# Mutating a nanobody against a Simiduia dehydrogenase

The target is a dehydrogenase from Simiduia, or possibly one domain of it.

Target sequence: MSQPTTYLQHHIALINELISVAEKLLAMNTLREPQQEALYEQLQQLAKADADEDFYVLGQSILVKIVAAWPQLTPNISRDLFWFFGGDCLQYMPDEEIANYQALDEARHVADSADQPFDIATEKAKIFGLH

Starting nanobody, numbered sequentially along the chain: EVQLVESGGGLVQPGGSLRLSCAASGFFINKWYMSWVRQAPGKGLEWVSYISHGGFETNYADSVKGRFTISRDNSKNTLYLQMNSLRAEDTASYYCARGRGSDSDPNVWGQGTLVTVSS

The predicted pose of the binder on its target:
Amino acid sequence: MSQPTTYLQHHIALINELISVAEKLLAMNTLREPQQEALYEQLQQLAKADADEDFYVLGQSILVKIVAAWPQLTPNISRDLFWFFGGDCLQYMPDEEIANYQALDEARHVADSADQPFDIATEKAKIFGLH
Amino acid sequence: EVQLVESGGGLVQPGGSLRLSCAASGFFINKWYMSWVRQAPGKGLEWVSYISHGGFETNYADSVKGRFTISRDNSKNTLYLQMNSLRAEDTASYYCARGRGSDSDPNVWGQGTLVTVSS
Repeated sequence: MSQPTTYLQHHIALINELISVAEKLLAMNTLREPQQEALYEQLQQLAKADADEDFYVLGQSILVKIVAAWPQLTPNISRDLFWFFGGDCLQYMPDEEIANYQALDEARHVADSADQPFDIATEKAKIFGLH
Repeated sequence: EVQLVESGGGLVQPGGSLRLSCAASGFFINKWYMSWVRQAPGKGLEWVSYISHGGFETNYADSVKGRFTISRDNSKNTLYLQMNSLRAEDTASYYCARGRGSDSDPNVWGQGTLVTVSS
């Protein structure tokens, strides 16, 4: 019997989607830059890493470097990932967006405390007004 | 409503210790850099310390290194400042502050808690 996608698994899937786009960009671009190749490799390592203390620091660092050095990839970074890793990533998020993600985290905490399932897509639609 | 509320200030003798707490409400601190900033009577703001959202990056003003320790407990939504070997020069109002990153100005401030170091 399959298990619901966990909060962590959701974000790992988003990282893998970003890796897929990065791979296509590198394959299509004859003027490949060494730092973009290094970031691609770091993303691959991040997707395989244990979600320990270093994971969130590493993910924050990788995303900040992508924004600085890889403009073609940057629009493909899910907003969920900026919030998930937090810290310096929050510099790329407007106050209203941060407020929405904070509300989403509160909803998740309430659901977890009540031992209730949490459907990320459904709750985002409610809170972010994506109708 | 987003709030930071400091506590633990008071009167202490030189060489003494205090532990300040900063309770956050209306948000979870686990995404944010957190910092302590102080203001001595009649003086400007002085950054004391910051701590990254995961807790592994800390930094201190030279004036407090080795004496003060910043820490956080994300499960209790609380930031701490352990102050040891207190000096008269540490007398100030101490503010807890929330920031988006290591280089960002804080965007939420507490009301402060007064620490007086006096014989």

The structures were predicted and every binding outcome was inferred from them, with nothing measured.

## Trial 1: serine 102 to asparagine

The binder's Ser102, in CDR3, hydrogen-bonded through its backbone to the target's Asp88. Judged against the starting design, the asparagine variant's predicted hold was looser. It had no reliable docked position, so its contacts could not be read. The larger side chain may have fitted poorly beside Asp88.

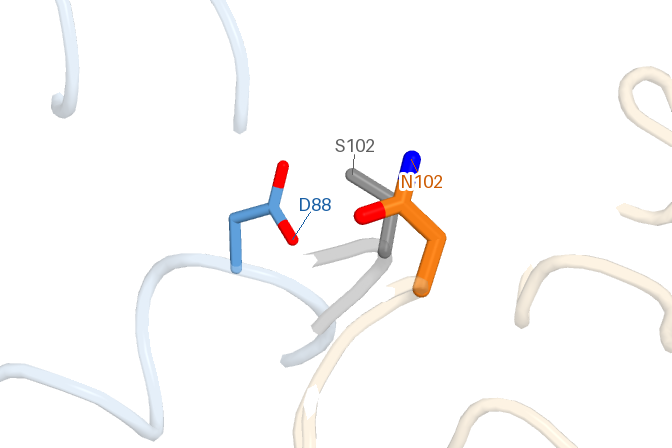
Serine 102 to asparagine beside Asp88, with the old side chain gray, the new one orange and target residues blue. Dashes in these pictures mark polar contacts in a single prediction; some don't hold up in repeat predictions, and the text doesn't count them.

## Trial 2: phenylalanine 27 to tryptophan

Phe27, in the binder's CDR1, only grazed the target's Gln102 and Glu106. Computed binding with tryptophan was essentially unaltered, so the starting design stayed. The bigger ring made no consistent contact with the target, which probably left it little to contribute.

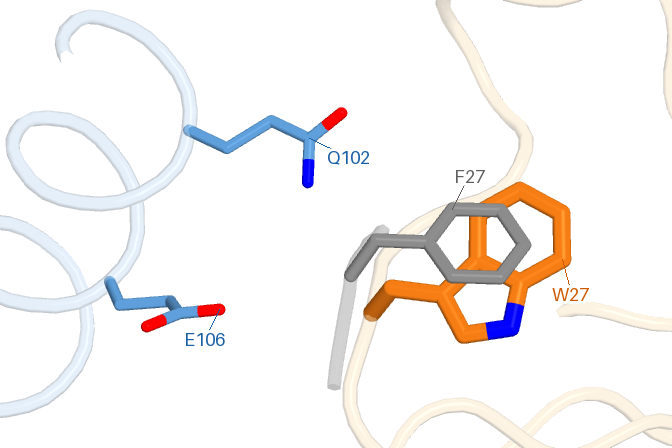
Phenylalanine 27 to tryptophan, with the target's Gln102 and Glu106.

## Trial 3: arginine 100 to tyrosine

The binder's Arg100, in CDR3, lay against the target's Leu90, hydrogen-bonded to the backbone of Met93 and formed a salt bridge with Asp95. As I read the prediction, tyrosine was a large loss for binding. No trustworthy pose emerged. A neutral, rigid ring cannot make that salt bridge, which likely explains much of the damage.

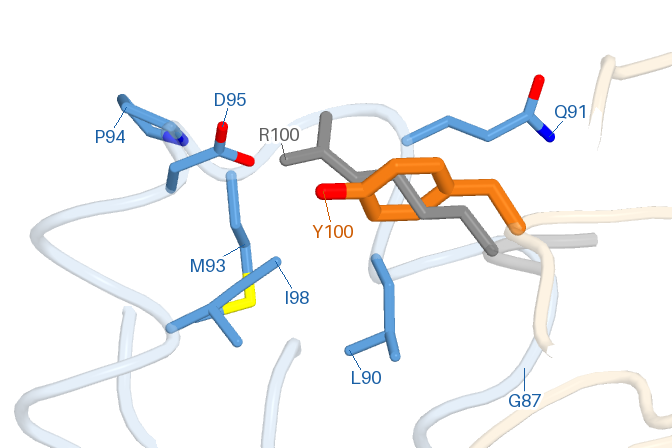
Arginine 100 to tyrosine, with the variant overlaid on the earlier pose near the target's Leu90, Met93 and Asp95.

## Trial 4: arginine 100 to lysine

This mutation replaced the same binder arginine, with its contacts to the target's Leu90, Met93 and Asp95. The prediction flagged an affinity gain, and this became the best design so far. Lys100 kept all three interactions and also packed against the target's Gln91 and Ile98. Its flexible chain may have settled more snugly in this version of the loop while still delivering a positive charge to Asp95.

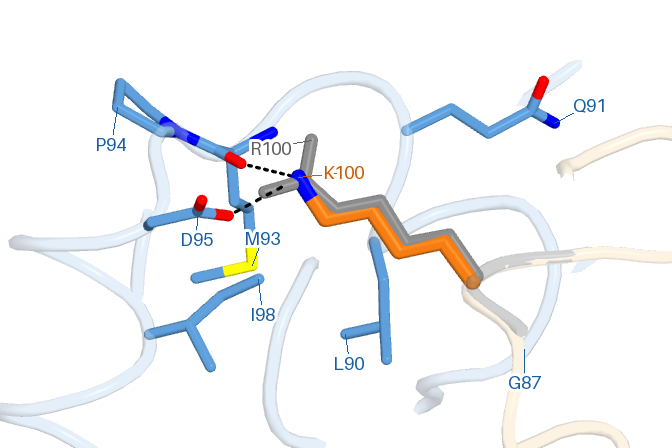
Arginine 100 to lysine among the target's Leu90, Gln91, Met93, Asp95 and Ile98.

## Trial 5: glycine 101 to alanine

Gly101, in the binder's CDR3, brushed the target's Gly87 and Asp88. For the alanine variant, predicted binding strength shrank. Ala101 only skimmed Asp88, while the binder's Lys100 lost its packing on the target's Ile98 and Ser102 lost its backbone hydrogen bond to Asp88. Glycine permits backbone shapes that other residues resist, so even a methyl group may have displaced both neighbors.

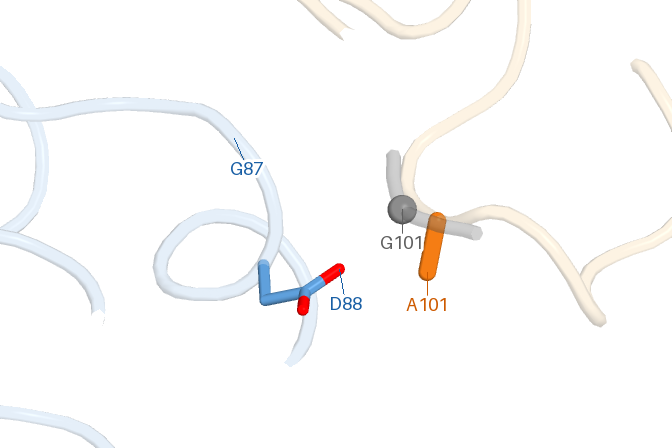
Glycine 101 to alanine, with the target's Gly87 and Asp88.

## Trial 6: glycine 99 to histidine

The binder's Gly99, near the start of CDR3, had no lasting contact with the target. Compared with the best design so far, the histidine variant's modelled hold was firmer, and it was carried forward alongside Lys100.

His99 made no steady target contact either. The binder's Ser102 gained another hydrogen bond to the target's Asp88, although its His53 came off the target's Gln60 and its Phe56 came off Asp54. The benefit was presumably indirect, perhaps through the shape of CDR3.

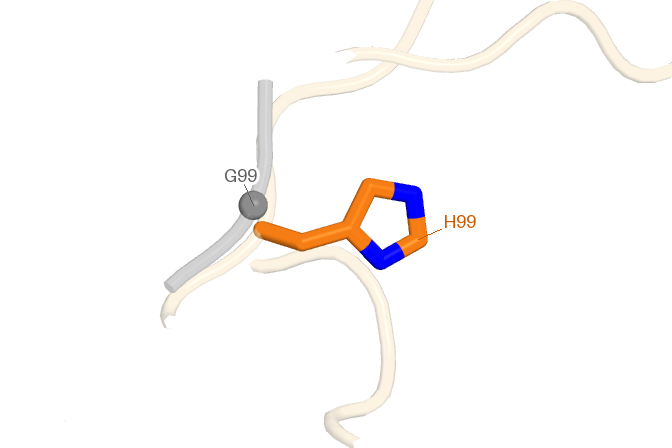
Glycine 99 to histidine, with no target residue near enough to draw.

## Trial 7: phenylalanine 56 to tryptophan

Phe56, in the binder's CDR2, rested on the target's Glu53. With tryptophan, computed binding came out about the same, and the mutation was not kept. Trp56 covered more of the target, reaching Asp54 and Val57 as well as Glu53. Extra ring surface may be worth little on a partly acidic patch whose charges prefer water.

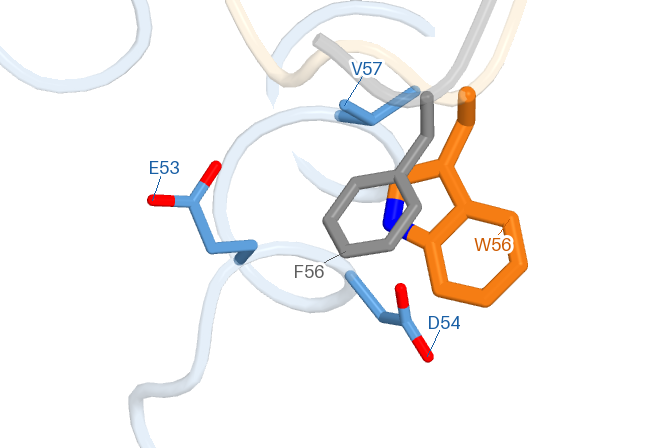
Phenylalanine 56 to tryptophan beside the target's Glu53, Asp54 and Val57.

## Trial 8: lysine 100 to arginine

This mutation restored the binder's original residue, now next to His99. Lys100 had packed on the target's Leu90, Gln91 and Ile98, with a hydrogen bond to the Met93 backbone and a salt bridge to Asp95. The way I see it, the reversal was a non-event for predicted binding, so lysine stayed.

Arg100 kept everything except Ile98, and the binder's Phe56 regained the target's Asp54. Lysine's earlier advantage apparently depended on the surrounding loop. The feature both residues share, a positive charge on a long chain, looked more important.

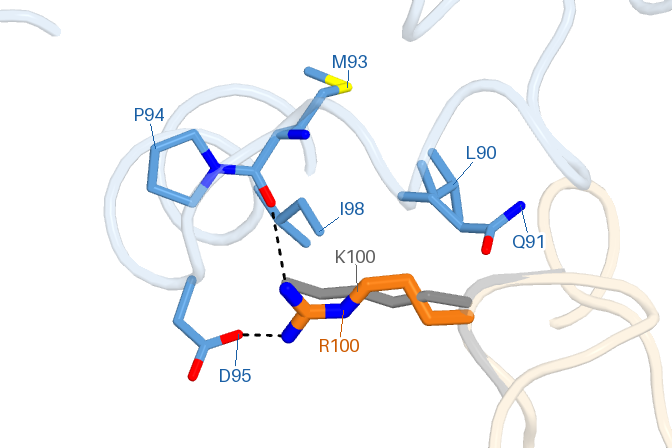
Lysine 100 to arginine among the target's Leu90, Gln91, Met93, Asp95 and Ile98.

## Trial 9: histidine 53 to tyrosine

The binder's His53, in CDR2, hydrogen-bonded to the backbone of the target's Phe85 and sat against Gly86 and Gly87. Tyrosine was flagged for a predicted affinity loss. Tyr53 bonded to the backbones of the target's Tyr56 and Phe85 and packed on both, plus Gln60 and Gly87, but left Gly86. These broader contacts do not explain the decline, though the smaller histidine may have fitted the glycine loop better.

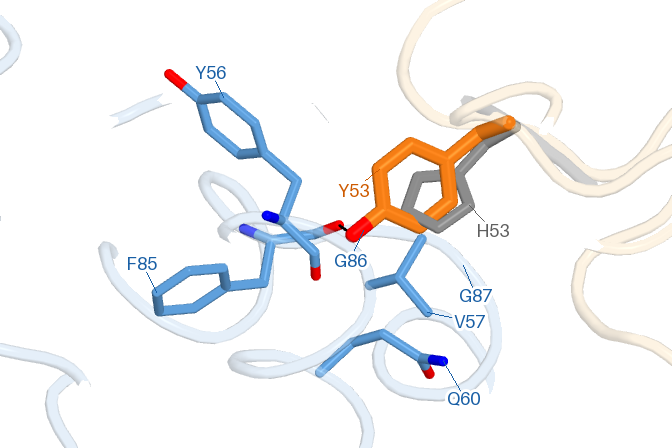
Histidine 53 to tyrosine, with the target's Tyr56, Gln60, Phe85, Gly86 and Gly87.

## Trial 10: tryptophan 32 to methionine

Trp32, in the binder's CDR1, lay across the target's Leu90 and Ile98. With methionine, the expected strength of binding fell sharply. Met32 reached Leu90 but not Ile98, and a new backbone-to-backbone hydrogen bond between the binder's Lys100 and the target's Gln91 did not compensate. This hydrophobic patch probably needed the broad, rigid ring to span it.

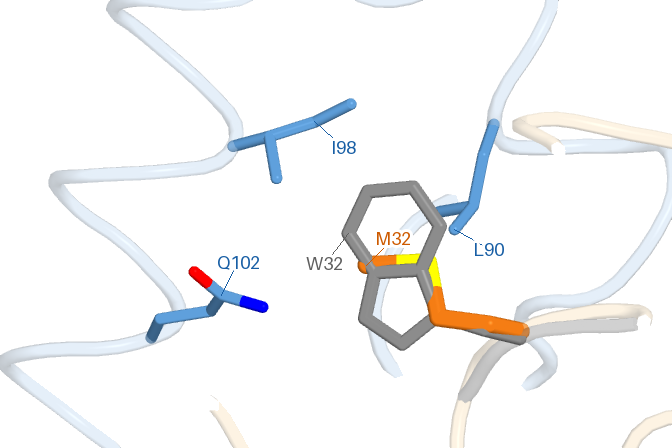
Tryptophan 32 to methionine near the target's Leu90, Ile98 and Gln102.

## Trial 11: glycine 101 to asparagine

The binder's Gly101 still made only light contact with the target's Gly87 and Asp88. Set against the best design so far, the asparagine variant had a looser predicted hold. Yet Asn101 packed on the target's Asp88 and Gln91, and the binder's His53 picked up Val57 and Gln60. Since alanine also fared worse, I suspect the loop needed glycine's backbone freedom more than added contact.

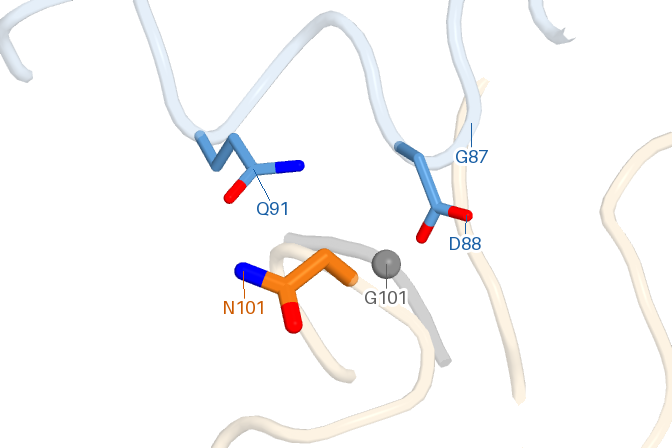
Glycine 101 to asparagine, with the target's Gly87, Asp88 and Gln91.

## Trial 12: phenylalanine 28 to serine

Phe28, in the binder's CDR1, packed along a target helix at Asp105, Glu106 and His109. Computed binding with serine was far weaker. The variant had no dependable placement on the target. Serine is too small to cover that helix face, so the mutation probably removed an anchor.

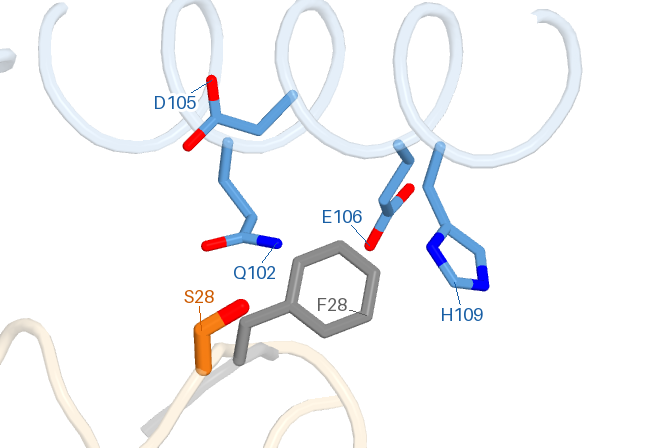
Phenylalanine 28 to serine, with the variant overlaid on the earlier pose near the target's Asp105, Glu106 and His109.

## Trial 13: phenylalanine 27 to arginine

At this stage the binder's Phe27 leaned on the target's Gln102. To my eye, the prediction made arginine a loss for binding. Arg27 hydrogen-bonded to Gln102 through its backbone, and both bonded to and packed on the target's His109. The binder's Phe56 gained the target's Val57, but Phe28 lost His109. Arginine may have taken over a contact that the neighboring ring made better.

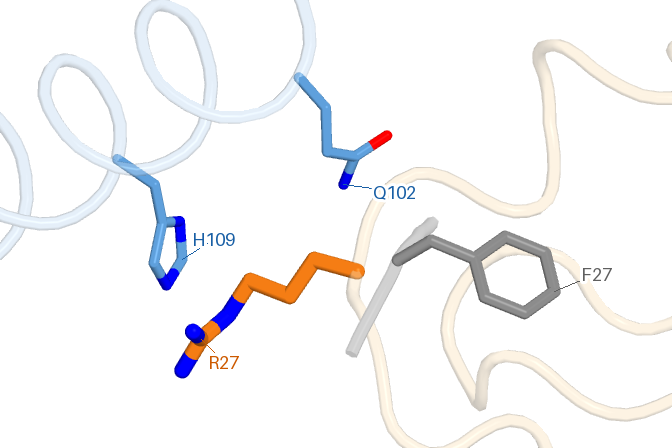
Phenylalanine 27 to arginine, with the old binder overlaid on the new pose near the target's Gln102 and His109.

## Trial 14: phenylalanine 28 to lysine

This mutation replaced the binder ring that sat on the target's Asp105, Glu106 and His109. The prediction flagged a large drop in affinity. Despite the two acidic residues nearby, Lys28 formed no stable target contact, and the binder's Tyr33 gaining the target's Asp88 did not offset that. Together with the serine result, this suggested that the site valued flat packing surface over charge pairing.

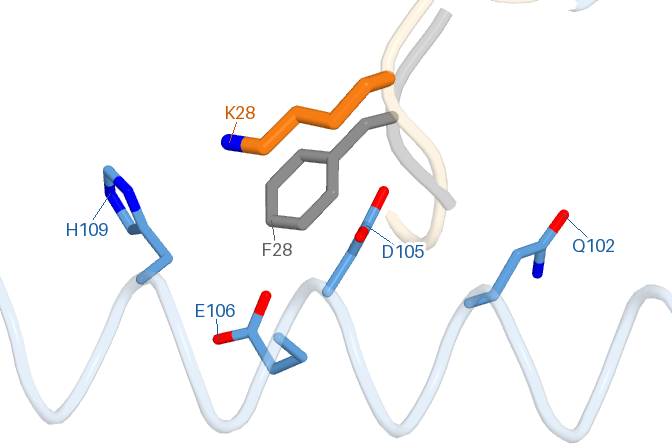
Phenylalanine 28 to lysine near the target's Asp105, Glu106 and His109.

## Trial 15: serine 104 to glycine

The binder's Ser104, in CDR3, had hydrogen-bonded to the target's Gln91 at the start but now hardly reached it. For the glycine variant, predicted binding strength held roughly steady, and serine was retained. Gly104 had no persistent target contact, so the serine was probably contributing little by then.

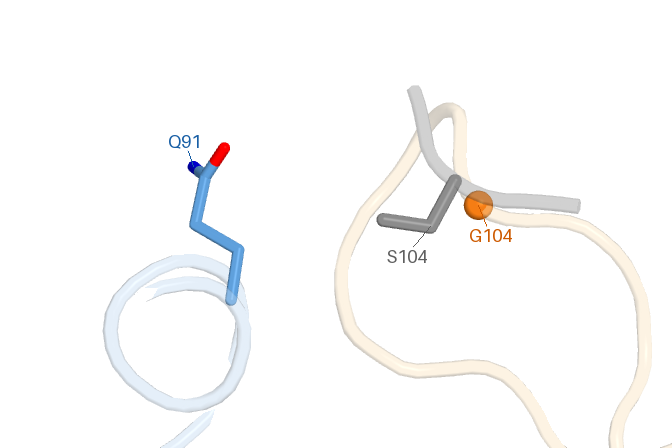
Serine 104 to glycine, with the target's Gln91.

## Trial 16: glycine 26 to threonine

Gly26, in the binder's CDR1, made glancing contact with the target's Gln102 and Glu106. Relative to the best design so far, the threonine variant's modelled hold was neither firmer nor looser, and it was not adopted. Thr26 touched the same pair just as lightly, while the binder's Phe56 gained the target's Val57. The position seemed too peripheral for a small side chain to matter.

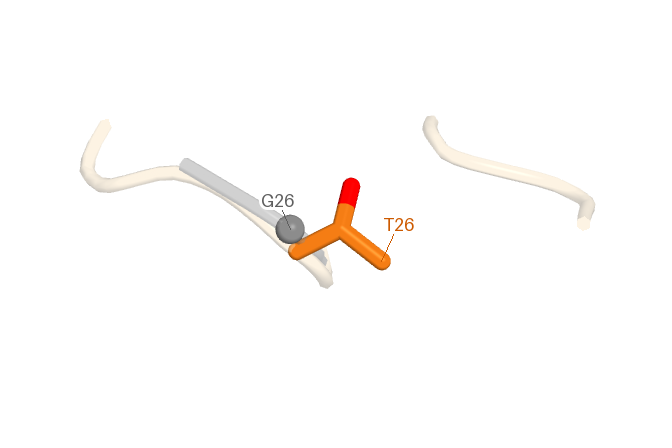
Glycine 26 to threonine, with no target residue in drawing range.

## Trial 17: glycine 54 to threonine

The binder's Gly54, in CDR2, scarcely touched the target's Glu53. Computed binding with threonine was much tighter, making this the best design so far.

Thr54 packed on the target's Val57. The binder's His53 regained the target's Gln60, and its Phe56 moved from Glu53 onto Val57. Threonine's methyl group suits a valine surface, and it likely filled a gap and seated CDR2 against that helix. Phe56 had reached Val57 in other variants without benefit, which points to the threonine's own packing.

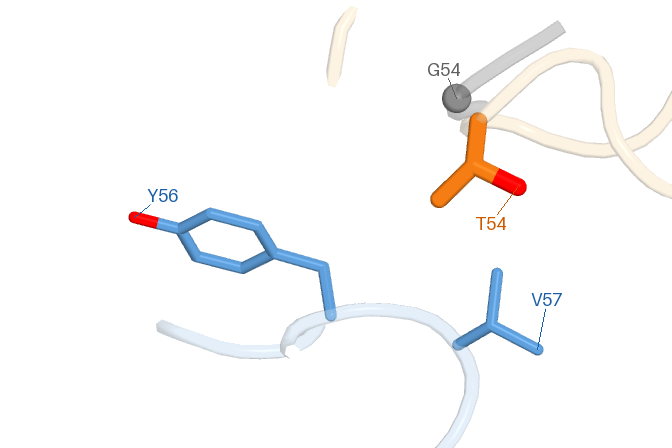
Glycine 54 to threonine beside the target's Tyr56 and Val57.

## Trial 18: phenylalanine 27 to tryptophan

In the design carrying Thr54, His99 and Lys100, the binder's Phe27 just brushed the target's Gln102. My reading is that tryptophan was a loss for predicted binding, so phenylalanine stayed. Trp27 touched Gln102 equally faintly, leaving the decline unexplained by contacts. The same mutation had been neutral in the starting design, so its effect appeared to depend on the rest of the binder.

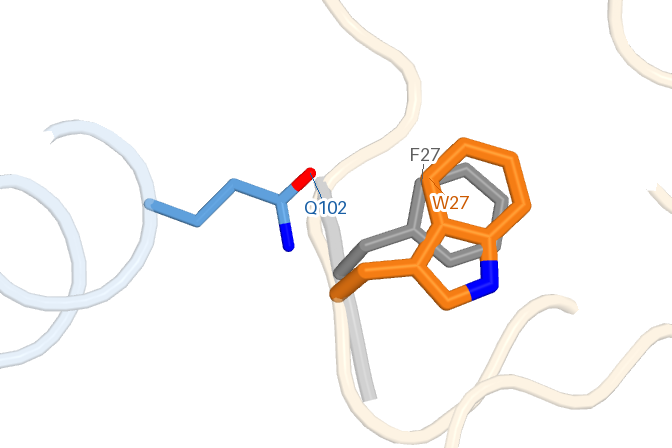
Phenylalanine 27 to tryptophan, with the target's Gln102.

## The overall best design

The best design came from trial 17 and combined arginine 100 to lysine, glycine 99 to histidine and glycine 54 to threonine. It was predicted to bind far better than the starting nanobody, with a confidently modelled interface.

Final sequence: EVQLVESGGGLVQPGGSLRLSCAASGFFINKWYMSWVRQAPGKGLEWVSYISHTGFETNYADSVKGRFTISRDNSKNTLYLQMNSLRAEDTASYYCARHKGSDSDPNVWGQGTLVTVSS

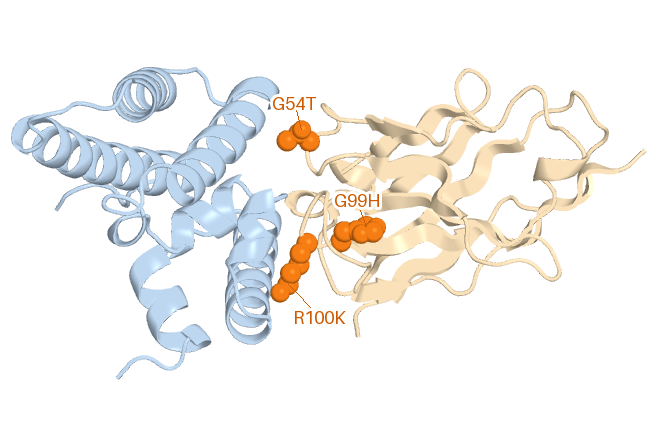
The whole final complex, with the target pale blue, the binder pale orange and the side chains that differ from the start as orange spheres.

## What this target wants from a binder

In CDR1, the predictions favor aromatic anchors: Phe28 on the target's Asp105, Glu106 and His109, and Trp32 across Leu90 and Ile98. The binder's Lys31 hydrogen-bonded to the backbones of the target's Trp83, Phe84 and Gly87, and its Tyr33 packed on Gly87 and Asp88, but neither was mutated.

In CDR2, they favor compact side chains: His53 against the target's loop at Gly86 and Gly87, and Thr54 on Val57. Either ring tried at binder position 56 served about equally.

In CDR3, they favor a long, positively charged residue at 100, lying on the target's Leu90 and reaching the Met93 backbone and Asp95. Around it they prefer histidine at 99, glycine at 101 and serine at 102, which bonded to the target's Asp88.

The predictions argue most strongly against replacing the rings at binder positions 28 and 32 with small or flexible side chains, or trading the charge at 100 for tyrosine. They also disfavor added bulk at 27, 53, 101 and 102, even where it brings more contacts.